Side-chain swaps in a nanobody against a Pseudomonas DUF5629 protein

The target was a DUF5629 domain-containing protein from Pseudomonas.

Target sequence: MSRTLIDALEQADMLEVEGLHAFEFDLYEVEADDDIELEVRALEGKQQLCWAFNHAELLAARYDEEQDLWVVTQDGKEYWVRCYDAYGAEGDDA

Starting nanobody, numbered sequentially along the chain: EVQLVESGGGLVQPGGSLRLSCAASGFTIKNYFMSWVRQAPGKGLEWIGEILVSGGANYNPSLKSLVTISRDNSKNTLYLQMNSLRAEDTATYYCTAKYRVVVVGGLDNDYWGQGTTVTVSS

This is the structural model for those sequences.
């Protein structure tokens, strides 16, 4: 019924995790709840970070309306994910 | 009970090849960032490379031409193929696993095997 983070990821042109711009992300087709579904790669300075989120974590993610981002909980820690969909005339700030 | 058990080490001549195996139990390797790390005698740990969920791999640039990382998810086993071995490749080779988030090339891993020793000697 409600839009999920998986729905947002399927439409996303670009992605941020913890405020870092992902230069690459992959959304896999999965069969089990604990299968990795999203893998995200970003740079923080000279270091490359990679996050992996499973199907259950993505399904359980909550949308934060004030921040316009998704919160994924993984082992009790929250990760902030922001999706940017297609070039959006509707998102004009006027 | 998580275990990573490396095997396939031994004595090899310079220029030779060797394939190391890492059998995992207690977890499913396809859902982990799996990597190889080595430690030469008297030296620090050196990251060799990692395998992605997709099956592609990232390598230490200094070793990229000499190594290939692969896995067989049905056997829950990670592999390291090493070619054109040199005396400086003498080391203990470790299989590692990291769940969730990894710094590529990092050494902060959740699970480590006991290691398998490779000696390259003329």
């Amino acid at each position: 019924m409600s839009r999920t983070l998986i729905d947002a990821l399927e439409q996303a042109d670009m992605l941020e995790v913890e405020g870092l711009h992902a230069f690459e992300f992959d959304l896999y087709e999965v069969e089990a709840d604990d299968d990795i579904e999203l893998e995200v790669r970003a740079l923080e300075g000279k270091q490359q970070l990679c996050w992996a989120f499973n199907h259950a974590e993505l399904l359980a993610a909550r949308y934060d309306e004030e921040q316009d981002l998704w919160v994924v909980t993984q082992d009790g820690k929250e990760y902030w994910v922001r999706c940017y969909d297609a070039y959006g005339a509707e998102g004009d700030d006027a | 009970e998580v275990q990573l058990v490396e095997s396939g080490g031994g004595l090899v001549q310079p220029g030779g090849s060797l394939r190391l195996s890492c059998a995992a139990s207690g977890f499913t390797i396809k859902n982990y960032f799996m990597s190889w790390v080595r430690q030469a005698p008297g030296k620090g740990l050196e990251w060799i490379g990692e395998i992605l969920v997709s099956g592609g791999a990232n390598y230490n640039p200094s070793l990229k031409s000499l190594v290939t990382i692969s896995r067989d998810n049905s056997k829950n086993t990670l592999y390291l193929q090493m070619n054109s071995l040199r005396a400086e490749d003498t080391a203990t080779y470790y299989c590692t696993a990291k769940y969730r988030v990894v710094v590529v090339g990092g050494l902060d891993n959740d699970y480590w095997g006991q290691g398998t020793t490779v000696t390259v000697s003329s």

All structures and binding outcomes here were computed predictions, not measurements.

The first trial was S54H, in the nanobody's CDR2, where the serine only grazed target Y28 and E39. The predicted verdict was neutral, so the starting design remained the current lead. Histidine lay against target Y28, I36 and E39 and hydrogen-bonded to the I36 backbone, while nanobody F33 lost touch with target W51. The gains and the loss may have cancelled.

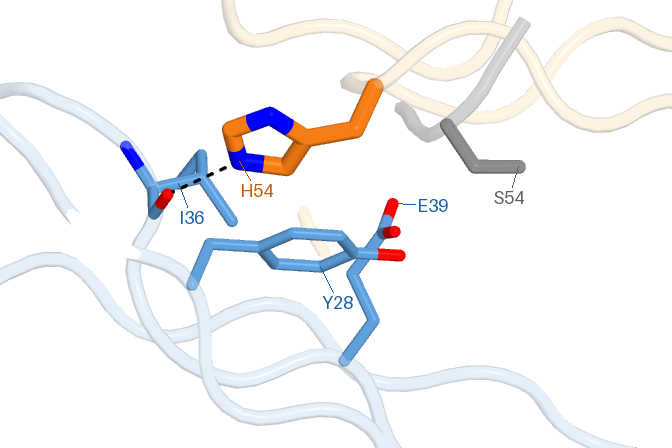
S54H beside target Y28, I36 and E39, with the old side chain gray, the new one orange and target residues blue. Here and below, any dashes link polar atoms that lie close in one sampled model; the text follows the consensus of the predictions, so the two can differ.

R100L replaced a CDR3 arginine that formed salt bridges with target E57 and D75, leaned on Q74 and paired backbone to backbone with A52. The variant was expected to bind less tightly than the current lead. It could not be placed reliably on the target, leaving it unclear whether removing arginine or introducing leucine was responsible.

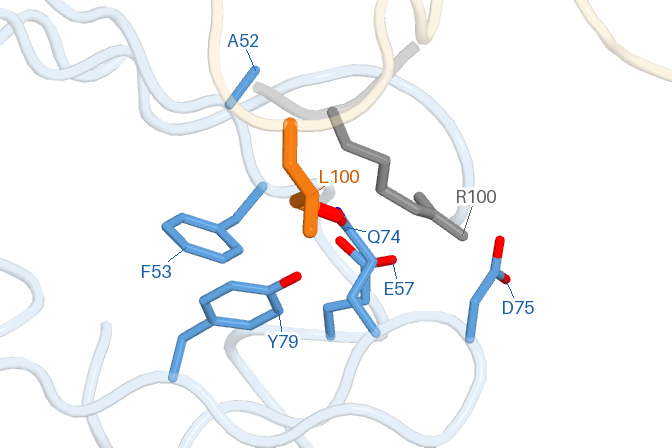
R100L with target A52, E57, Q74 and D75.

V104A trimmed a CDR3 valine that rested on target Q48 and shared a backbone hydrogen bond with it. Benchmarked against the current lead, it ranked lower for predicted binding. No dependable pose emerged. Alanine can make the same backbone bond, so the valine's extra nonpolar surface probably mattered.

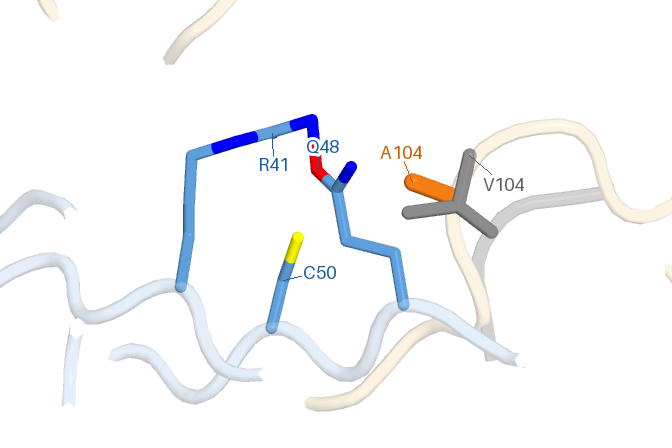
V104A near target R41, Q48 and C50.

N31F+N58W+V102Y+V103N changed all three CDRs. Nanobody N31 had hydrogen-bonded to the backbone of target D34 and I36, and N58 had brushed target R41 and Q48. In CDR3, V102 had paired with the target C50 backbone, and V103 had sat against target Q47 and L49. Set against the current lead, the variant was modelled as the weaker binder. Its placement was uncertain, and this trial alone could not apportion the blame.

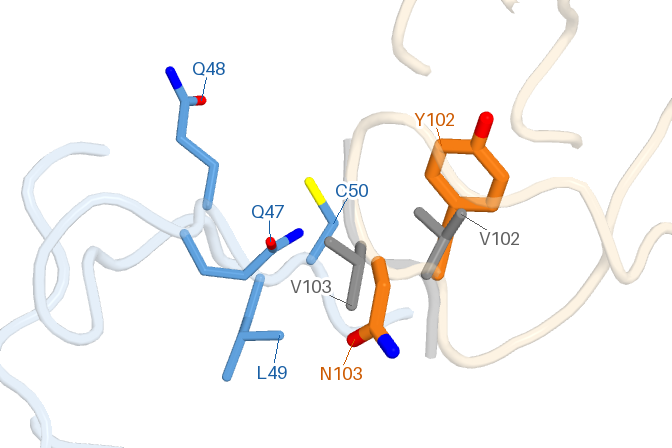
The V102Y and V103N swaps along target Q47, Q48, L49 and C50.

V53N put an amide in place of a CDR2 valine nestled among target Y28, I36 and E39. The computed verdict was no real change. Asparagine gave up target I36 but kept the other two contacts and made a backbone hydrogen bond to E39, which may have paid for the lost packing.

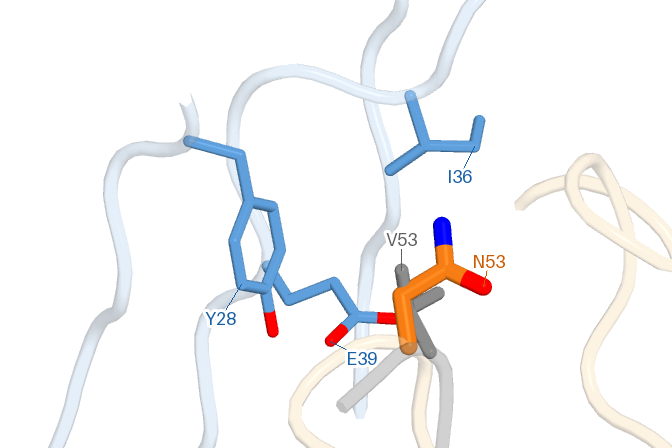
V53N among target Y28, I36 and E39.

V101Q altered the CDR3 valine lying against target W51 and Y79. The variant was expected to bind about as well as the current lead. Glutamine held on to target W51 but not Y79, and nanobody L52 picked up target E39. The glutamine's methylenes probably stood in for part of the valine.

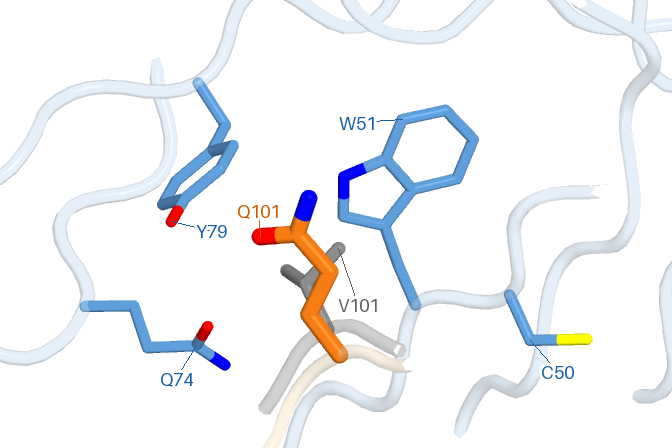
V101Q beside target W51 and Y79.

F33L removed a CDR1 ring that covered target C50, W51 and A52. Compared with the current lead, it ranked lower for predicted binding. There was no trustworthy pose to inspect, but a broad, flat ring plausibly covered this stretch of strand better than a branched leucine could.

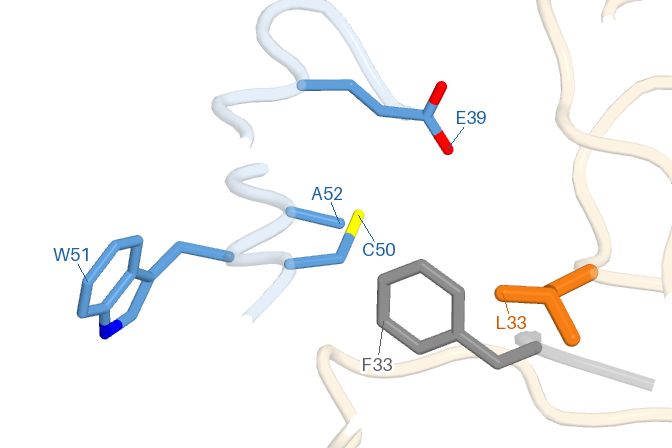
F33L with target C50, W51 and A52.

R100V put a short, branched residue where the nanobody's arginine had reached target E57, Q74 and D75. Of the variant and the current lead, the variant was the weaker predicted binder. Its position on the target was unresolved. Branching so near the main chain may have disturbed the pairing with target A52.

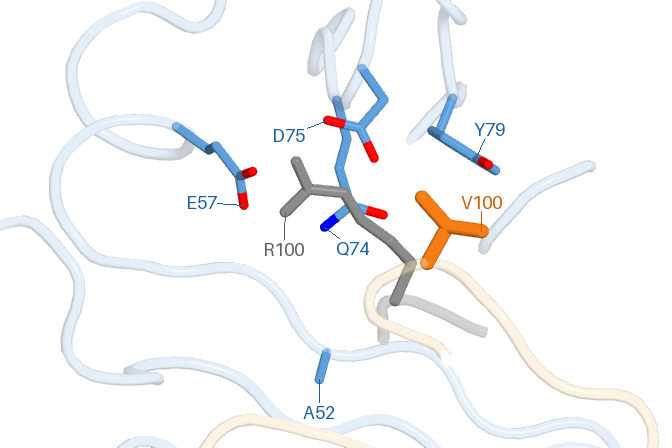
R100V near target A52, E57, Q74 and D75.

V103N was then tried alone, replacing the nanobody valine that touched target Q47 and L49. The predicted verdict was a loss. No convincing complex formed, though a polar amide would plausibly be a poor partner for target L49. This swap could have accounted for the earlier combined loss, without clearing the swaps that accompanied it.

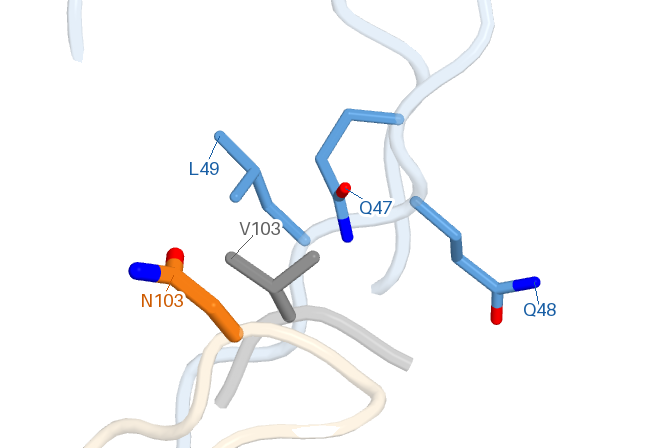
V103N alongside target Q47, Q48 and L49.

N31H changed the CDR1 asparagine that bonded to the backbone of target D34 and I36 and leaned on I36. It was expected to bind about as tightly as the current lead. Histidine kept the bond to target D34 and settled against that residue, letting go of I36. This loop apparently accepted more than one polar arrangement.

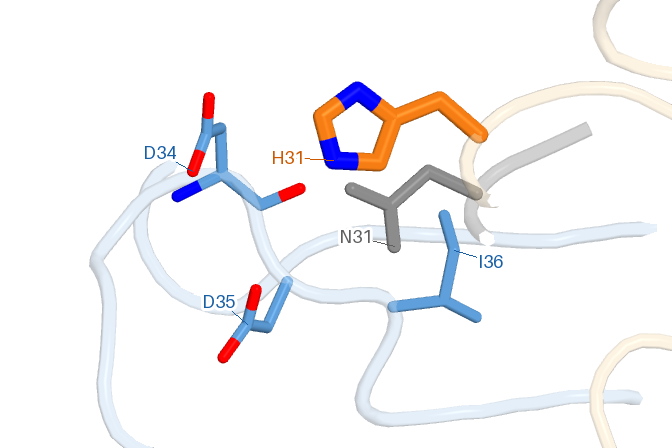
N31H at target D34, D35 and I36.

R100E reversed the charge of the nanobody residue bridging target E57 and D75. Against the current lead, it ranked lower for computed binding. No reliable geometry was obtained, but repulsion from those two carboxylates was a reasonable suspect.

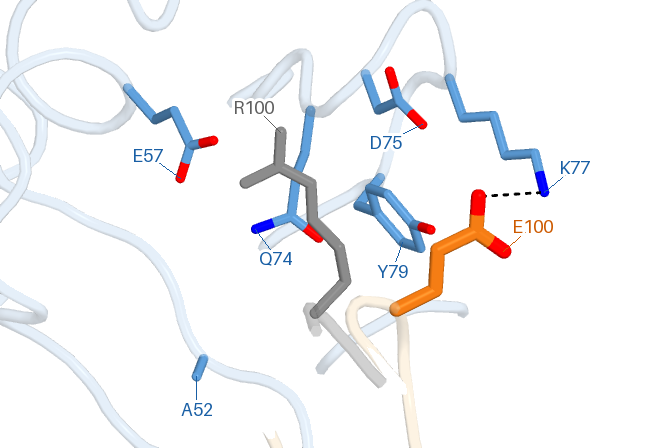
R100E with target A52, E57, D75 and K77.

Y99V replaced a CDR3 tyrosine that made only glancing contact with target N54, E57 and D75. Next to the current lead, the variant was predicted to bind more weakly. It had no well-defined pose, and such faint contacts did not explain the loss. The ring may have helped shape the loop.

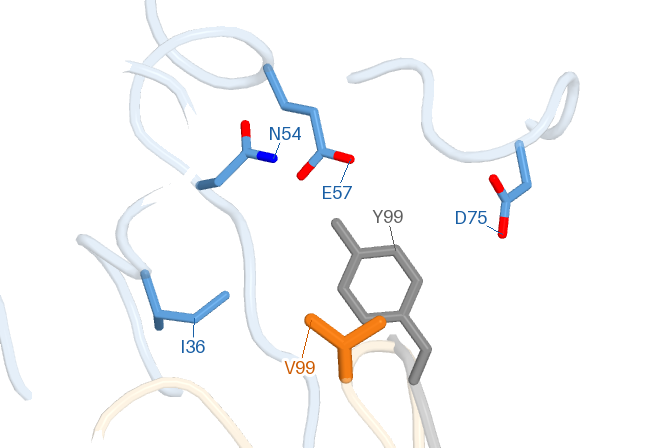
Y99V near target I36, N54, E57 and D75.

R100G removed the whole nanobody side chain that engaged target E57, D75 and Q74. The predicted verdict was a large gain, and this variant became the current lead. Glycine kept the backbone bond to target A52. Neighbouring nanobody Y99 now hydrogen-bonded to target E57 and lay against Q74, while nanobody N31 gained contact with target D35.

The salt bridges were evidently dispensable, as exposed ones often are. Since leucine, valine and glutamate had all fared worse than arginine, the benefit probably came from glycine's small size or backbone freedom, which may have let the tyrosine move in.

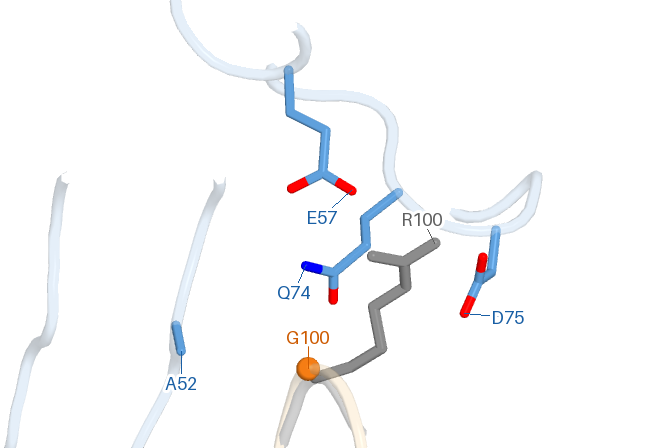
R100G with target A52, E57, Q74 and D75.

On the R100G background, L52F enlarged a CDR2 leucine that now only skimmed target E39 and R41. It was expected to bind about as well as the current lead. The ring made fuller contact with both residues, but covering flexible, charged side chains with more hydrocarbon probably bought little, and leucine stayed.

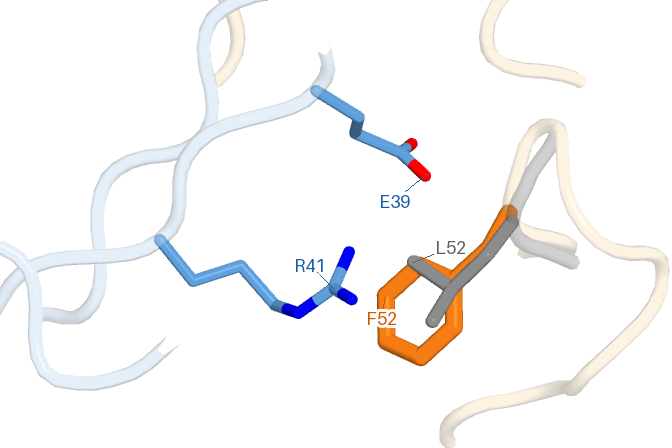
L52F beside target E39 and R41.

V104L lengthened the nanobody valine that met target Q48 through both packing and backbone. Benchmarked against the current lead, it ranked about equally for predicted binding and was not kept. Leucine preserved both interactions and also reached target C50. Together with the alanine result, this suggested that valine already supplied enough bulk.

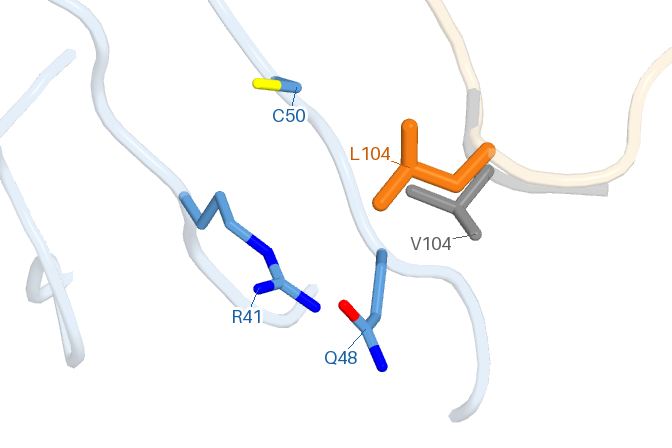
V104L near target R41, Q48 and C50.

G56D added a carboxylate at a CDR2 position with no consistent target contact. Versus the current lead, the variant was modelled to bind more tightly, making R100G+G56D the current lead. The aspartate formed a salt bridge with target R41, apparently outweighing the nearby like charge of target E24. Nanobody L52 settled against target R41 and C50, and nanobody S54 traded packing on target Y28 for a backbone hydrogen bond to E39. The charge pair may have anchored the whole loop.

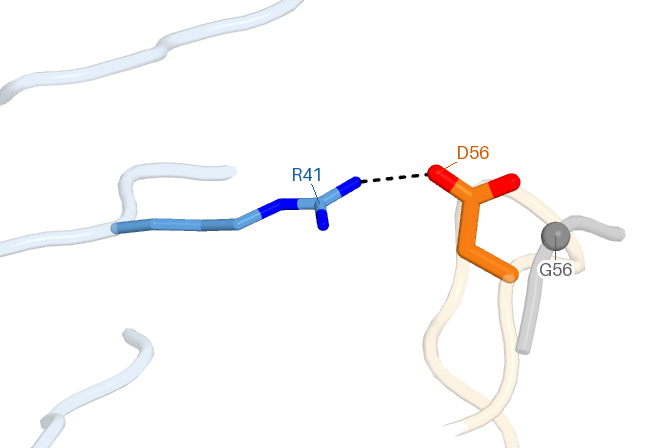
G56D and target R41.

N31Q+F33Y+S54E+V103Q came next. Nanobody N31 had engaged target D34, D35 and I36, and F33 had covered target C50, W51 and A52. Nanobody S54 had hydrogen-bonded to target Y28, E39 and R41, and V103 had touched target Q47. The computed verdict was a large loss against the current lead.

Nanobody Q31 now held only target D34, Y33 bonded to target E39 but left W51, and E54 had no stable contact. Nanobody Q103 bonded to target Q47 and reached L49. Nanobody L52 shifted from target R41 and C50 to E39, and V53 lost its backbone bond to target E39. A glutamate near that acidic residue may have unseated CDR2, but none of these swaps was tested alone.

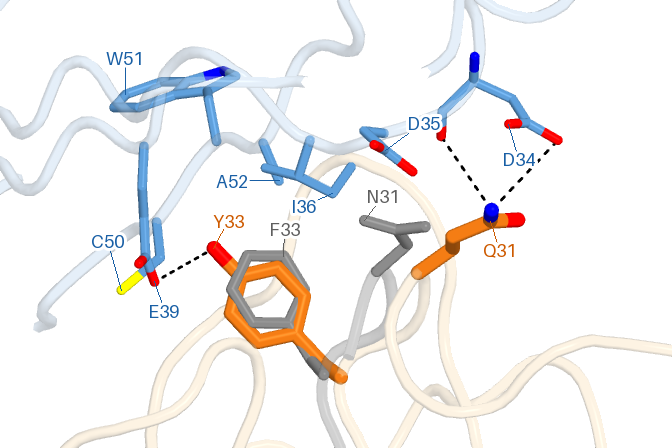
The N31Q and F33Y swaps with target D34, D35, I36, E39, C50, W51 and A52.

V53I+V102L+V103I+N109F enlarged three nanobody valines and replaced a CDR3 asparagine that had no lasting target contact. V53 had sat among target Y28, I36 and E39, V102 had paired with the target C50 backbone, and V103 had rested on target Q47. The variant was expected to bind more tightly than the current lead, and replaced it.

Nanobody I53 kept its contacts and added target A52, while I103 added target L49. Nanobody L102 retained the backbone bond, F109 still had no steady partner, and F33 lost contact with target W51. Fuller packing by the isoleucines was a plausible cause, though the credit belonged to the set.

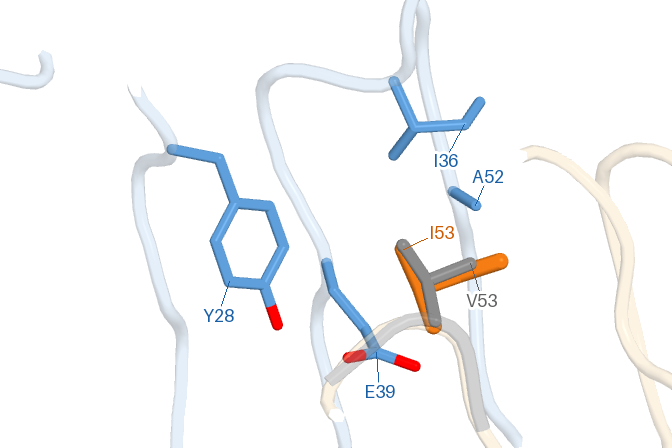
The V53I swap among target Y28, I36, E39 and A52.

The best design overall carried V53I+G56D+R100G+V102L+V103I+N109F. It ranked far above the start for predicted binding, with a confidently modelled interface.

Final sequence: EVQLVESGGGLVQPGGSLRLSCAASGFTIKNYFMSWVRQAPGKGLEWIGEILISGDANYNPSLKSLVTISRDNSKNTLYLQMNSLRAEDTATYYCTAKYGVLIVGGLDFDYWGQGTTVTVSS

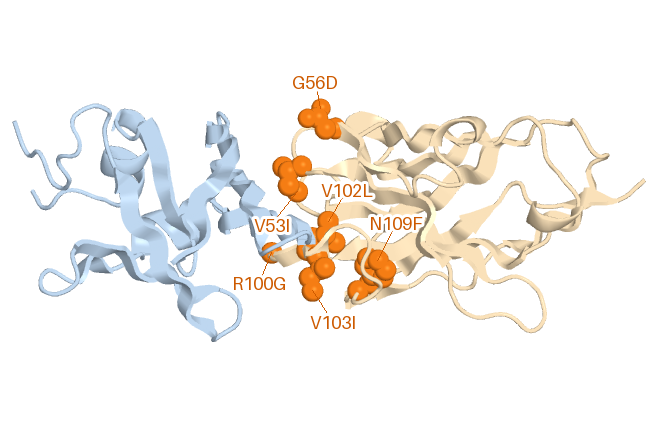
The whole final complex, with the target pale blue, the nanobody pale orange and side chains that differ from the start as orange spheres.

The predictions favored a CDR3 laid along the target's strand, with nanobody positions 100, 102 and 104 bonded to the backbone of target A52, C50 and Q48. They preferred glycine at 100, beside a tyrosine at 99 that reached target N54, E57 and Q74. Aliphatic side chains suited 102 to 104, with at least valine's bulk at 104, while 101 accepted valine or glutamine against target W51.

In the other loops, they favored phenylalanine at 33 over target C50 and A52, and aspartate at 56 opposite target R41. The best design also had isoleucine at 53, serine at 54, and K30 and N31 engaging target D35, though 31, 53 and 54 each tolerated a polar alternative. The swaps to avoid were leucine, valine or glutamate at 100, valine at 99, leucine at 33, asparagine at 103 and alanine at 104. Glutamate at 54 was suspect, but only as part of a group.